Shaping a nanobody against the sulfur relay protein TusB/DsrH

The surface this nanobody covers is a helix near the C-terminus of Acinetobacter TusB/DsrH, together with the loop that follows it. The helix offers aromatic and aliphatic side chains mixed with glutamines and a lysine.

Target sequence: MENQIYLIQSDYLKTQIHLSSLSQIADKTDPIILMGEAALHYNSSSLHIFENVYVLQADKLLVNMEMLPSNLKFIDYQQFAKIILQSKHCIRLN

Starting nanobody: QVQLVESGGGLVQAGGSLRLSCTASGRTSSIYVMAWFRQAPGKERDRVSAIDISDGSTWYHDSVKGRFTISRDNAKNTVYLQMNSLKPEDTAVYYCAALASSSGGLLNAYGYWGQGTQVTVSS

Folding the sequences together gives this model.
Amino acid sequence: MENQIYLIQSDYLKTQIHLSSLSQIADKTDPIILMGEAALHYNSSSLHIFENVYVLQADKLLVNMEMLPSNLKFIDYQQFAKIILQSKHCIRLN
Amino acid sequence: QVQLVESGGGLVQAGGSLRLSCTASGRTSSIYVMAWFRQAPGKERDRVSAIDISDGSTWYHDSVKGRFTISRDNAKNTVYLQMNSLKPEDTAVYYCAALASSSGGLLNAYGYWGQGTQVTVSS
């Protein structure tokens, strides 16, 4: 099965809107990657249904480690490249 | 920055073969994935194949599995697409694209693109 990848690169407020839409249209197995300010939503209830939520290692300071959801993982650029390689489509939400 | 130059396109009869090349220059050490996309008239651009530059892992669209092979020569900063058993529906402009880190650490997915090379498969 080939997943779609969702790259969330929006500011804090717009990310809230994107995550609401995403919970309605994305498959629970689709990788969700939160980049930049979007990572501040790491603990959003809209994300709990997804099996694979990623934050880049460069953004880890935006995440409270005491409240880290079990479905969230930190990835470096090499791991990001593997995720992109293995997916049929990559959808960027700005 | 990264520049990509494709070559090897042309006209070929159905059942024939072509080999596309894509040579990268510039900040080539920043490239993680190279990929081939294609776009036929009136259609969306689709990824055909991709390769991880570091370990050689590959990906193929179902429509080309068993017929196309992507490979790399890291010493030459070049990726190849060997296209065998070509069909008229493979007719498209083929684009080389690269996933690379950018200045400031922000990754776009495929942020660098070549100019494209036409592949035409006659019946």
């Amino acid at each position: 099965m080939e997943n779609q990848i969702y790259l969330i690169q929006s500011d804090y407020l717009k990310t809230q809107i994107h995550l609401s839409s995403l919970s309605q249209i994305a498959d629970k197995t689709d990788p969700i990657i939160l980049m930049g300010e979007a990572a501040l939503h790491y603990n959003s209830s809209s994300l709990h249904i997804f099996e694979n939520v990623y934050v880049l290692q460069a953004d880890k300071l935006l995440v409270n480690m005491e409240m880290l959801p079990s479905n969230l993982k930190f990835i470096d650029y090499q791991q990001f490249a593997k995720i992109i390689l293995q997916s049929k489509h990559c959808i960027r939400l700005n | 920055q990264v520049q990509l130059v494709e070559s090897g396109g042309g006209l070929v009869q159905a059942g024939g073969s072509l080999r596309l090349s894509c040579t990268a220059s510039g900040r080539t050490s920043s490239i993680y994935v190279m990929a081939w996309f294609r776009q036929a008239p009136g259609k969306e651009r689709d990824r055909v194949s991709a390769i991880d530059i570091s370990d050689g892992s590959t990906w193929y669209h179902d429509s080309v599995k068993g017929r196309f092979t992507i490979s790399r020569d890291n010493a030459k900063n070049t990726v190849y697409l060997q296209m065998n058993s070509l069909k008229p529906e493979d007719t498209a402009v083929y684009y080389c694209a690269a996933l690379a880190s950018s200045s400031g650490g922000l990754l776009n997915a495929y942020g660098y693109w070549g100019q494209g090379t036409q592949v035409t498969v006659s019946s």

Structures and outcomes alike are computed rather than measured, with each change judged by how a model scores the predicted interface. Numbering runs sequentially along each chain, without an antibody scheme.

At the start, CDR1 and CDR3 lie against the target's Tyr77, Ala81 and Ile84, while CDR2 meets its Gln78, Lys82 and Leu85. The binder's framework Arg47 hydrogen-bonds to the target backbone at Ile84, Leu85 and Ser87. Each round alters the parent sequence, meaning the best design so far. Changed residues always belong to the binder, and the residues they touch belong to the target.

Tyr32 in CDR1 rests on the target's Tyr77, Gln78 and Ala81. What does Y32G do?

Prediction: The variant is inferior by the score, and the model cannot place it with confidence. Glycine has no side chain, which probably leaves this patch of helix uncovered.

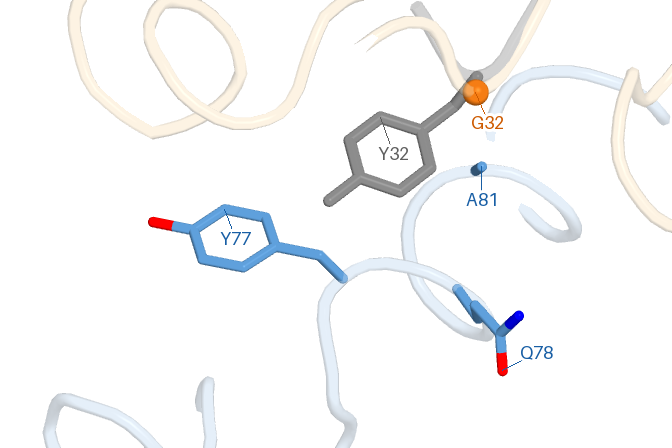
Y32G beside target Tyr77, Gln78 and Ala81, with the old side chain gray, the new residue orange and the target blue. Throughout, dashed lines are the polar contacts of just the one model drawn; the discussion ignores those that don't recur across predictions.

In CDR2, Ile51 grazes Leu85, while Ser54 and Ser57 hydrogen-bond to Gln78 and Lys82. Leu99 in CDR3 lies on Ala81 and Ile84. How does I51V/S54P/S57V/L99R fare?

Prediction: These changes are predicted to destabilize the complex greatly, and no reliable pose emerges. Two hydroxyls disappear and a charge is aimed at a nonpolar patch; either could be responsible.

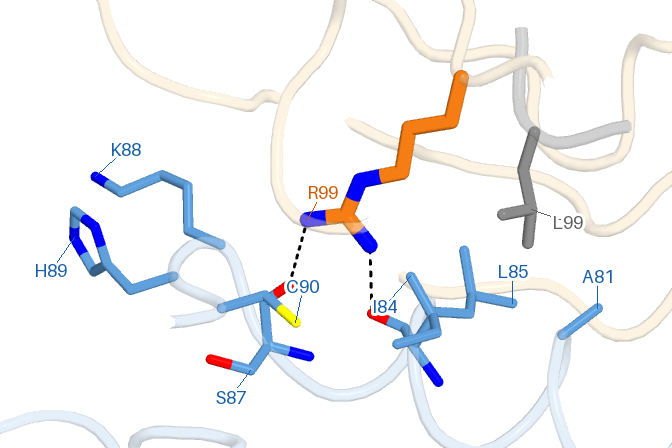
L99R near target Ala81, Ile84 and Leu85.

Return to Tyr32, on the target's Tyr77, Gln78 and Ala81. What about Y32L?

Prediction: Leucine is superior by the score, and this becomes the parent sequence. It keeps contact with Tyr77 and Ala81. Set beside glycine, it suggests that the site rewards nonpolar bulk and does not require a ring or hydroxyl.

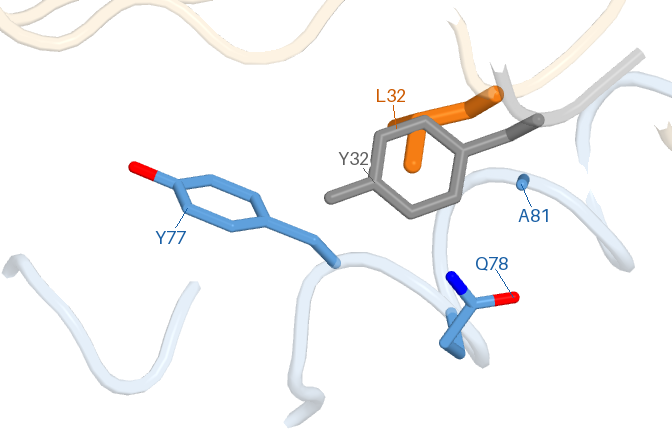
Y32L with target Tyr77, Gln78 and Ala81.

In CDR3, Asn108 only brushes Arg92, and Ala109 just reaches Leu7 and Cys90, all on the target's strands. What follows from N108P/A109P?

Prediction: The pair is predicted to stabilize the complex, and both prolines are carried forward. Pro108 meets Met35 and Phe80, and its backbone hydrogen-bonds to Gln9. Pro109 settles against Phe80, Ile84 and Cys90. The rings plausibly stiffen the loop while filling nonpolar space, though their separate shares are unknown.

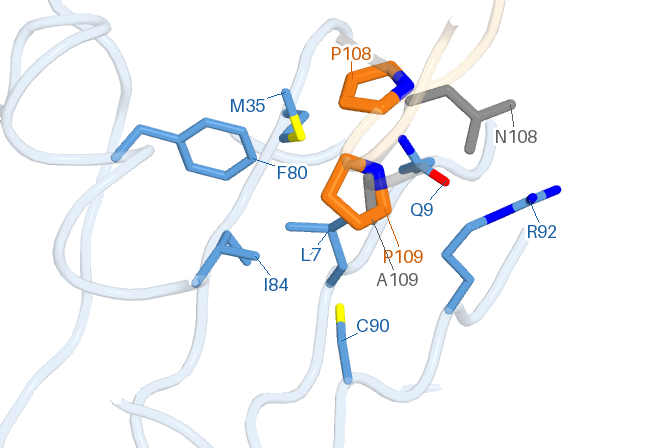
N108P/A109P among target Gln9, Met35, Phe80, Ile84 and Cys90.

The binder's Asp52 forms a salt bridge with Lys82, to which Ser57 also hydrogen-bonds. Leu99 covers Phe80, Ala81 and Ile84, and Ala100 skims Tyr77. Where does D52E/S57W/L99V/A100H lead?

Prediction: By the score it is far inferior, with no dependable placement. Larger residues may crowd the helix while valine shortens a nonpolar contact, but the causes cannot be separated.

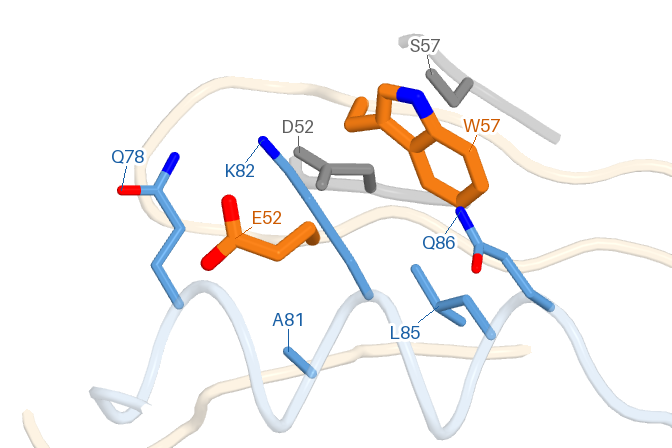
D52E and S57W near target Gln78, Lys82 and Leu85.

Leu32 now sits against Tyr77, Gln78 and Ala81. Trp59 in CDR2 spreads over Leu85, Gln86 and Lys88. What is the effect of L32S/W59I?

Prediction: A large destabilization is predicted, and the pose is uncertain. Both side chains shrink, which likely reduces coverage at both ends of the helix.

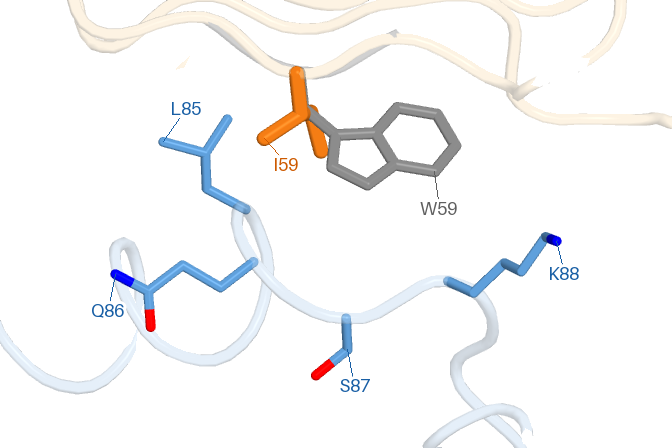
W59I in an overlay with target Leu85, Gln86 and Lys88.

Leu32 has those same partners, and Pro109 lies on Phe80, Ile84 and Cys90. How does L32N/P109D compare?

Prediction: It is much inferior by the score and yields no trustworthy pose. Both changes bring polar groups to largely nonpolar sites, where shedding water would probably go unrepaid.

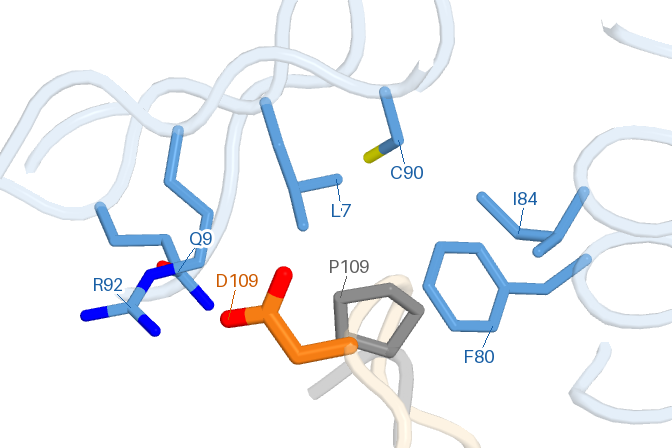
P109D in an overlay with target Phe80, Ile84 and Cys90.

Ile51 lightly contacts Leu85, and Asp55 pairs with Lys82. Pro109 retains its partners, with Tyr110 also resting on Ile84. What happens with I51Y/D55E/P109T/Y110N?

Prediction: The set is predicted to destabilize the complex severely, leaving its arrangement unresolved. Replacing both rings beside the target's Ile84 with small polar residues is one possible cause.

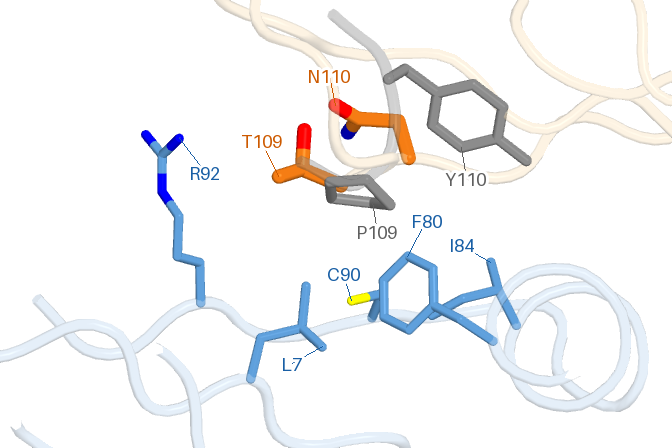
P109T/Y110N near target Leu7, Phe80 and Ile84.

Leu107 in CDR3 leans on the target's Arg92. What does L107Y bring?

Prediction: The score rates it inferior. Tyrosine finds no lasting contact, and the neighboring Pro108 loses its hydrogen bond to Gln9 and its hold on Met35 and Phe80. In this parent sequence, the larger ring seems to disturb the loop.

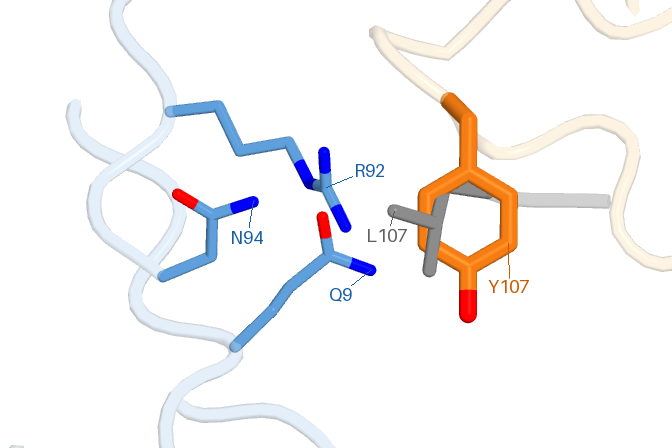
L107Y near target Gln9, Arg92 and Asn94.

Leu32 touches Tyr77, Gln78 and Ala81, Val33 touches Ala81, and Asp52 bridges to Lys82. Ser103 in CDR3 has no regular partner. What comes of L32Y/V33I/D52L/S103P?

Prediction: The combination is superior by the score and becomes the parent sequence. Tyr32 covers the same patch, Ile33 extends from Ala81 to Ile84 and Leu85, and Leu52 rests on Ala81. Pro103 makes no consistent contact. Elsewhere, the binder's Ser54 hydrogen-bonds to Gln78, and its Leu106 lies against Tyr77 and adds a backbone hydrogen bond to it.

The links from binder positions 52, 55 and 57 to Lys82 all vanish, as does Leu99's contact with Ile84. Broader nonpolar coverage may outweigh those losses, but no single change can take the credit.

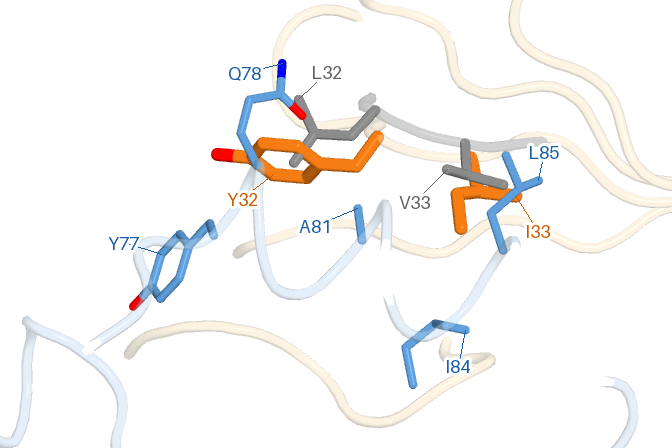
L32Y/V33I against target Tyr77, Gln78, Ala81, Ile84 and Leu85.

Tyr32 and Trp59 cover opposite ends of the helix. In CDR3, Gly105 grazes Tyr77, while Leu106 hydrogen-bonds to it and lies on both Tyr77 and Phe80. How does Y32S/W59L/G105A/L106I turn out?

Prediction: Marked destabilization is expected, and the model settles on no clear pose. As with L32S/W59I, positions 32 and 59 shrink together, a plausible shared cause, although the CDR3 changes may contribute.

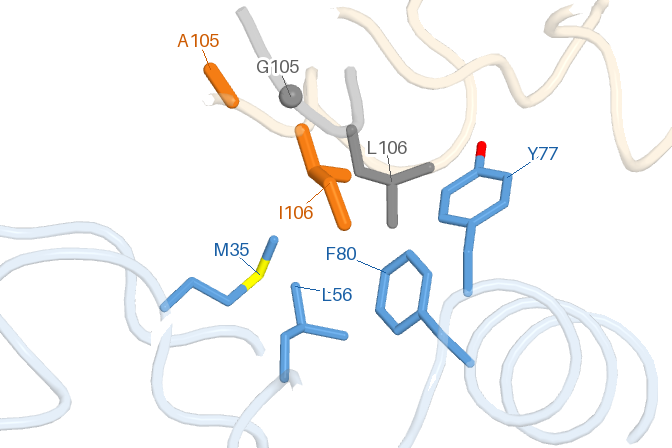
G105A/L106I near target Met35, Tyr77 and Phe80.

Ile33 spans Ala81, Ile84 and Leu85, and Trp59 spans Leu85, Gln86 and Lys88. Ser101 in CDR3 touches Tyr77, and Leu106 holds Tyr77 and Phe80. What about I33M/W59S/S101Y/L106M?

Prediction: This variant is inferior by the score. Met33 keeps Ile84 and Leu85, but both it and Tyr32 lose Ala81. Ser59 retains only Leu85, adding a hydrogen bond to its backbone. Tyr101 stays on Tyr77, while Met106 moves to Gln9, Met35 and Gly36. The new contacts apparently fail to make up for those lost along the helix.

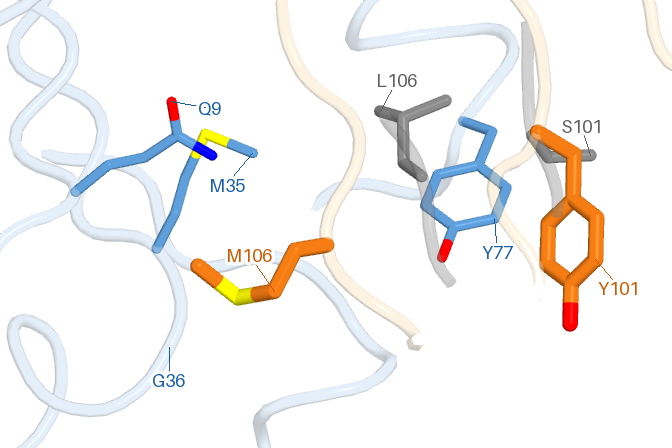
S101Y/L106M in an overlay with target Gln9, Met35, Gly36 and Tyr77.

Within CDR3, Leu99 lies on Phe80 and Ala81, Gly105 and Leu106 adjoin Tyr77, and Pro108 now meets Gln9 and Arg92. What does L99N/G105D/L106A/P108L do?

Prediction: It is predicted to destabilize the complex substantially, and the binder shifts. Asn99 and Asp105 have no stable partners, Ala106 just brushes Gln9, and Leu108 keeps only Arg92. Leu107 moves onto Met35 and Tyr77, but CDR1 loses several helix contacts. The two original leucines may help seat the whole binder.

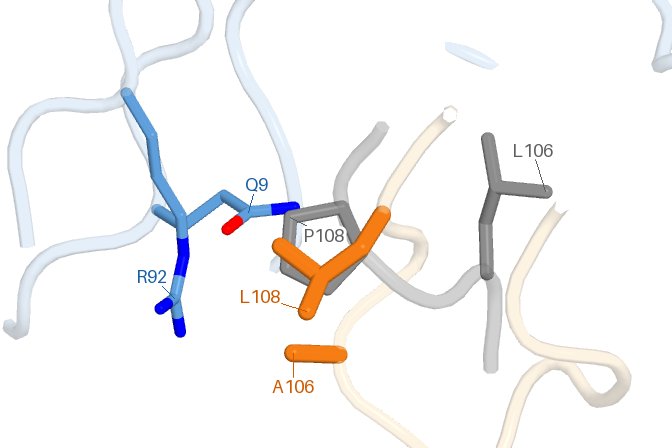
L106A/P108L in an overlay with target Gln9 and Arg92.

Tyr32, Ile33, Leu52 and Leu99 all converge on the target's Ala81. What is the result of Y32H/I33V/L52E/L99V?

Prediction: The result is far inferior by the score. His32 keeps only Tyr77, Val33 and Glu52 touch only Ala81, and Val99 hardly reaches Phe80 and Ile84. Leu106 also leaves Tyr77 and Phe80. The binder's Asp55 regains its salt bridge with Lys82, which seems too little to offset the thinner nonpolar cover.

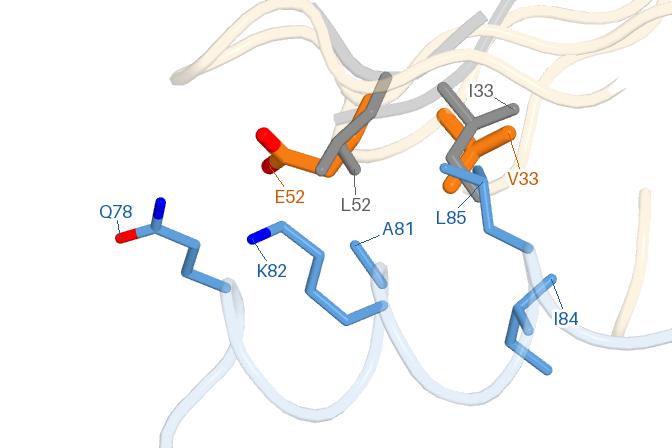
I33V/L52E near target Ala81, Lys82, Ile84 and Leu85.

In this parent sequence, neither Leu107 nor Gly111 in CDR3 has a persistent target contact. What happens with L107Y/G111W?

Prediction: Strong destabilization is predicted. Tyr107 merely skims Tyr77, and Trp111 skims Ile84. Trp59 trades Gln86 for Glu2, Leu99 loses Phe80, and Leu106 loses its hydrogen bond. The added bulk may distort CDR3 while burying little target surface.

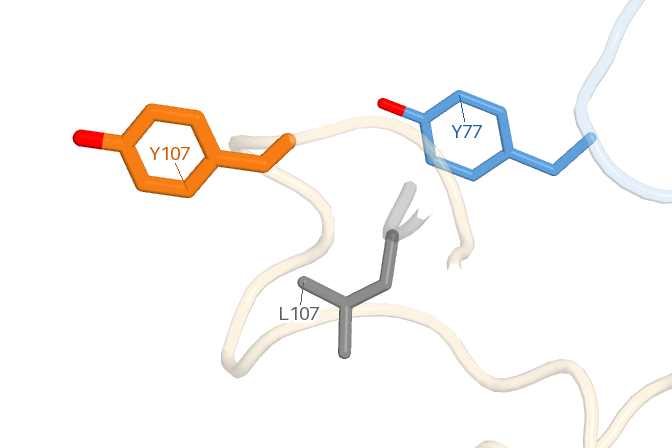
L107Y in an overlay with target Tyr77.

Tyr32 covers Tyr77, Gln78 and Ala81, and Leu52 also touches Ala81. Pro103 has no steady partner, while Pro109 sits on Leu7, Phe80 and Ile84. How does Y32H/L52E/P103S/P109G fare?

Prediction: By the score, it is greatly inferior. His32 keeps Tyr77 and Ala81, Glu52 turns toward Lys82, Ser103 remains unengaged, and Gly109 scarcely reaches Leu7. Asp55 again recovers its salt bridge without rescuing the design. A looser CDR3 and lost nonpolar contacts are possible reasons.

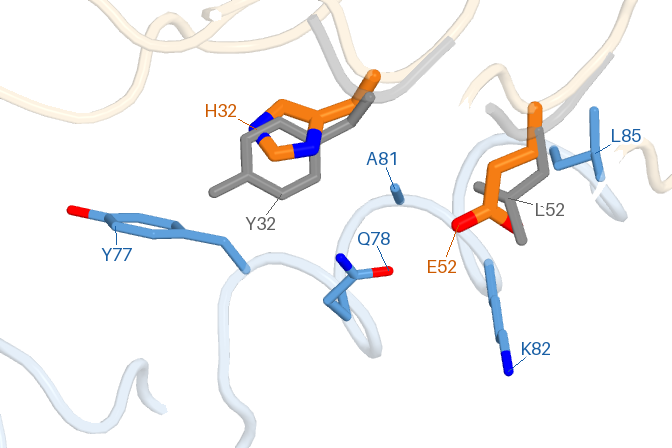
Y32H/L52E near target Tyr77, Ala81 and Lys82.

Leu107 still has no fixed partner on the target. What does L107Y do alone in this parent sequence?

Prediction: The score is essentially unchanged, so the parent sequence stays. Tyr107 brushes Gln9 and Met35. Leu99 and Tyr110 gain contact with Ile84, while Pro109 loses Phe80 and Leu106 loses its hydrogen bond. The earlier cost of L107Y thus appears to depend on context, and the penalty of L107Y/G111W points to the tryptophan, at least alongside Tyr107.

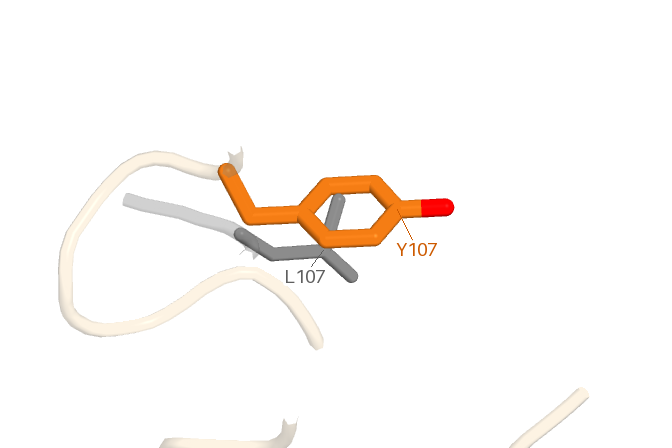
L107Y, with no target residue close enough to be drawn.

The best design overall carries V33I/D52L/S103P/N108P/A109P, with position 32 back at tyrosine. It is far superior to the start by the score, and its interface is modelled with confidence.

Final nanobody: QVQLVESGGGLVQAGGSLRLSCTASGRTSSIYIMAWFRQAPGKERDRVSAILISDGSTWYHDSVKGRFTISRDNAKNTVYLQMNSLKPEDTAVYYCAALASSPGGLLPPYGYWGQGTQVTVSS

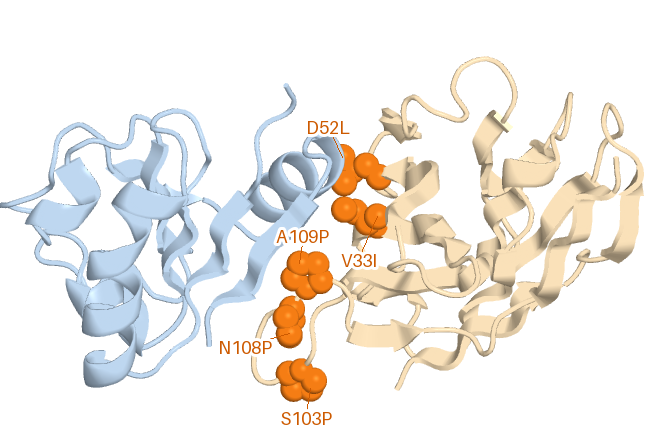
The final complex, with the target pale blue, the binder pale orange and side chains that differ from the start as orange spheres.

The predictions favor nonpolar coverage of the target's Tyr77, Phe80, Ala81, Ile84 and Leu85. On the binder, that means leucine or tyrosine at 32, isoleucine at 33, and leucines at 52, 99 and 106. Prolines at 108 and 109 extend the interface onto the target's strands, and Trp59 covers the helix end. Hydrogen bonds from the binder's Arg47, Ser54 and Leu106 backbone complete the site. Most of these preferences come from grouped changes, and Arg47 is never varied.

The predictions disfavor glycine at 32 and tryptophan at 111, along with combinations that put small or polar residues at 32, 59, 99 or 109. Salt bridges to the target's Lys82 appear dispensable, and not worth the loss of nonpolar contact around Ala81.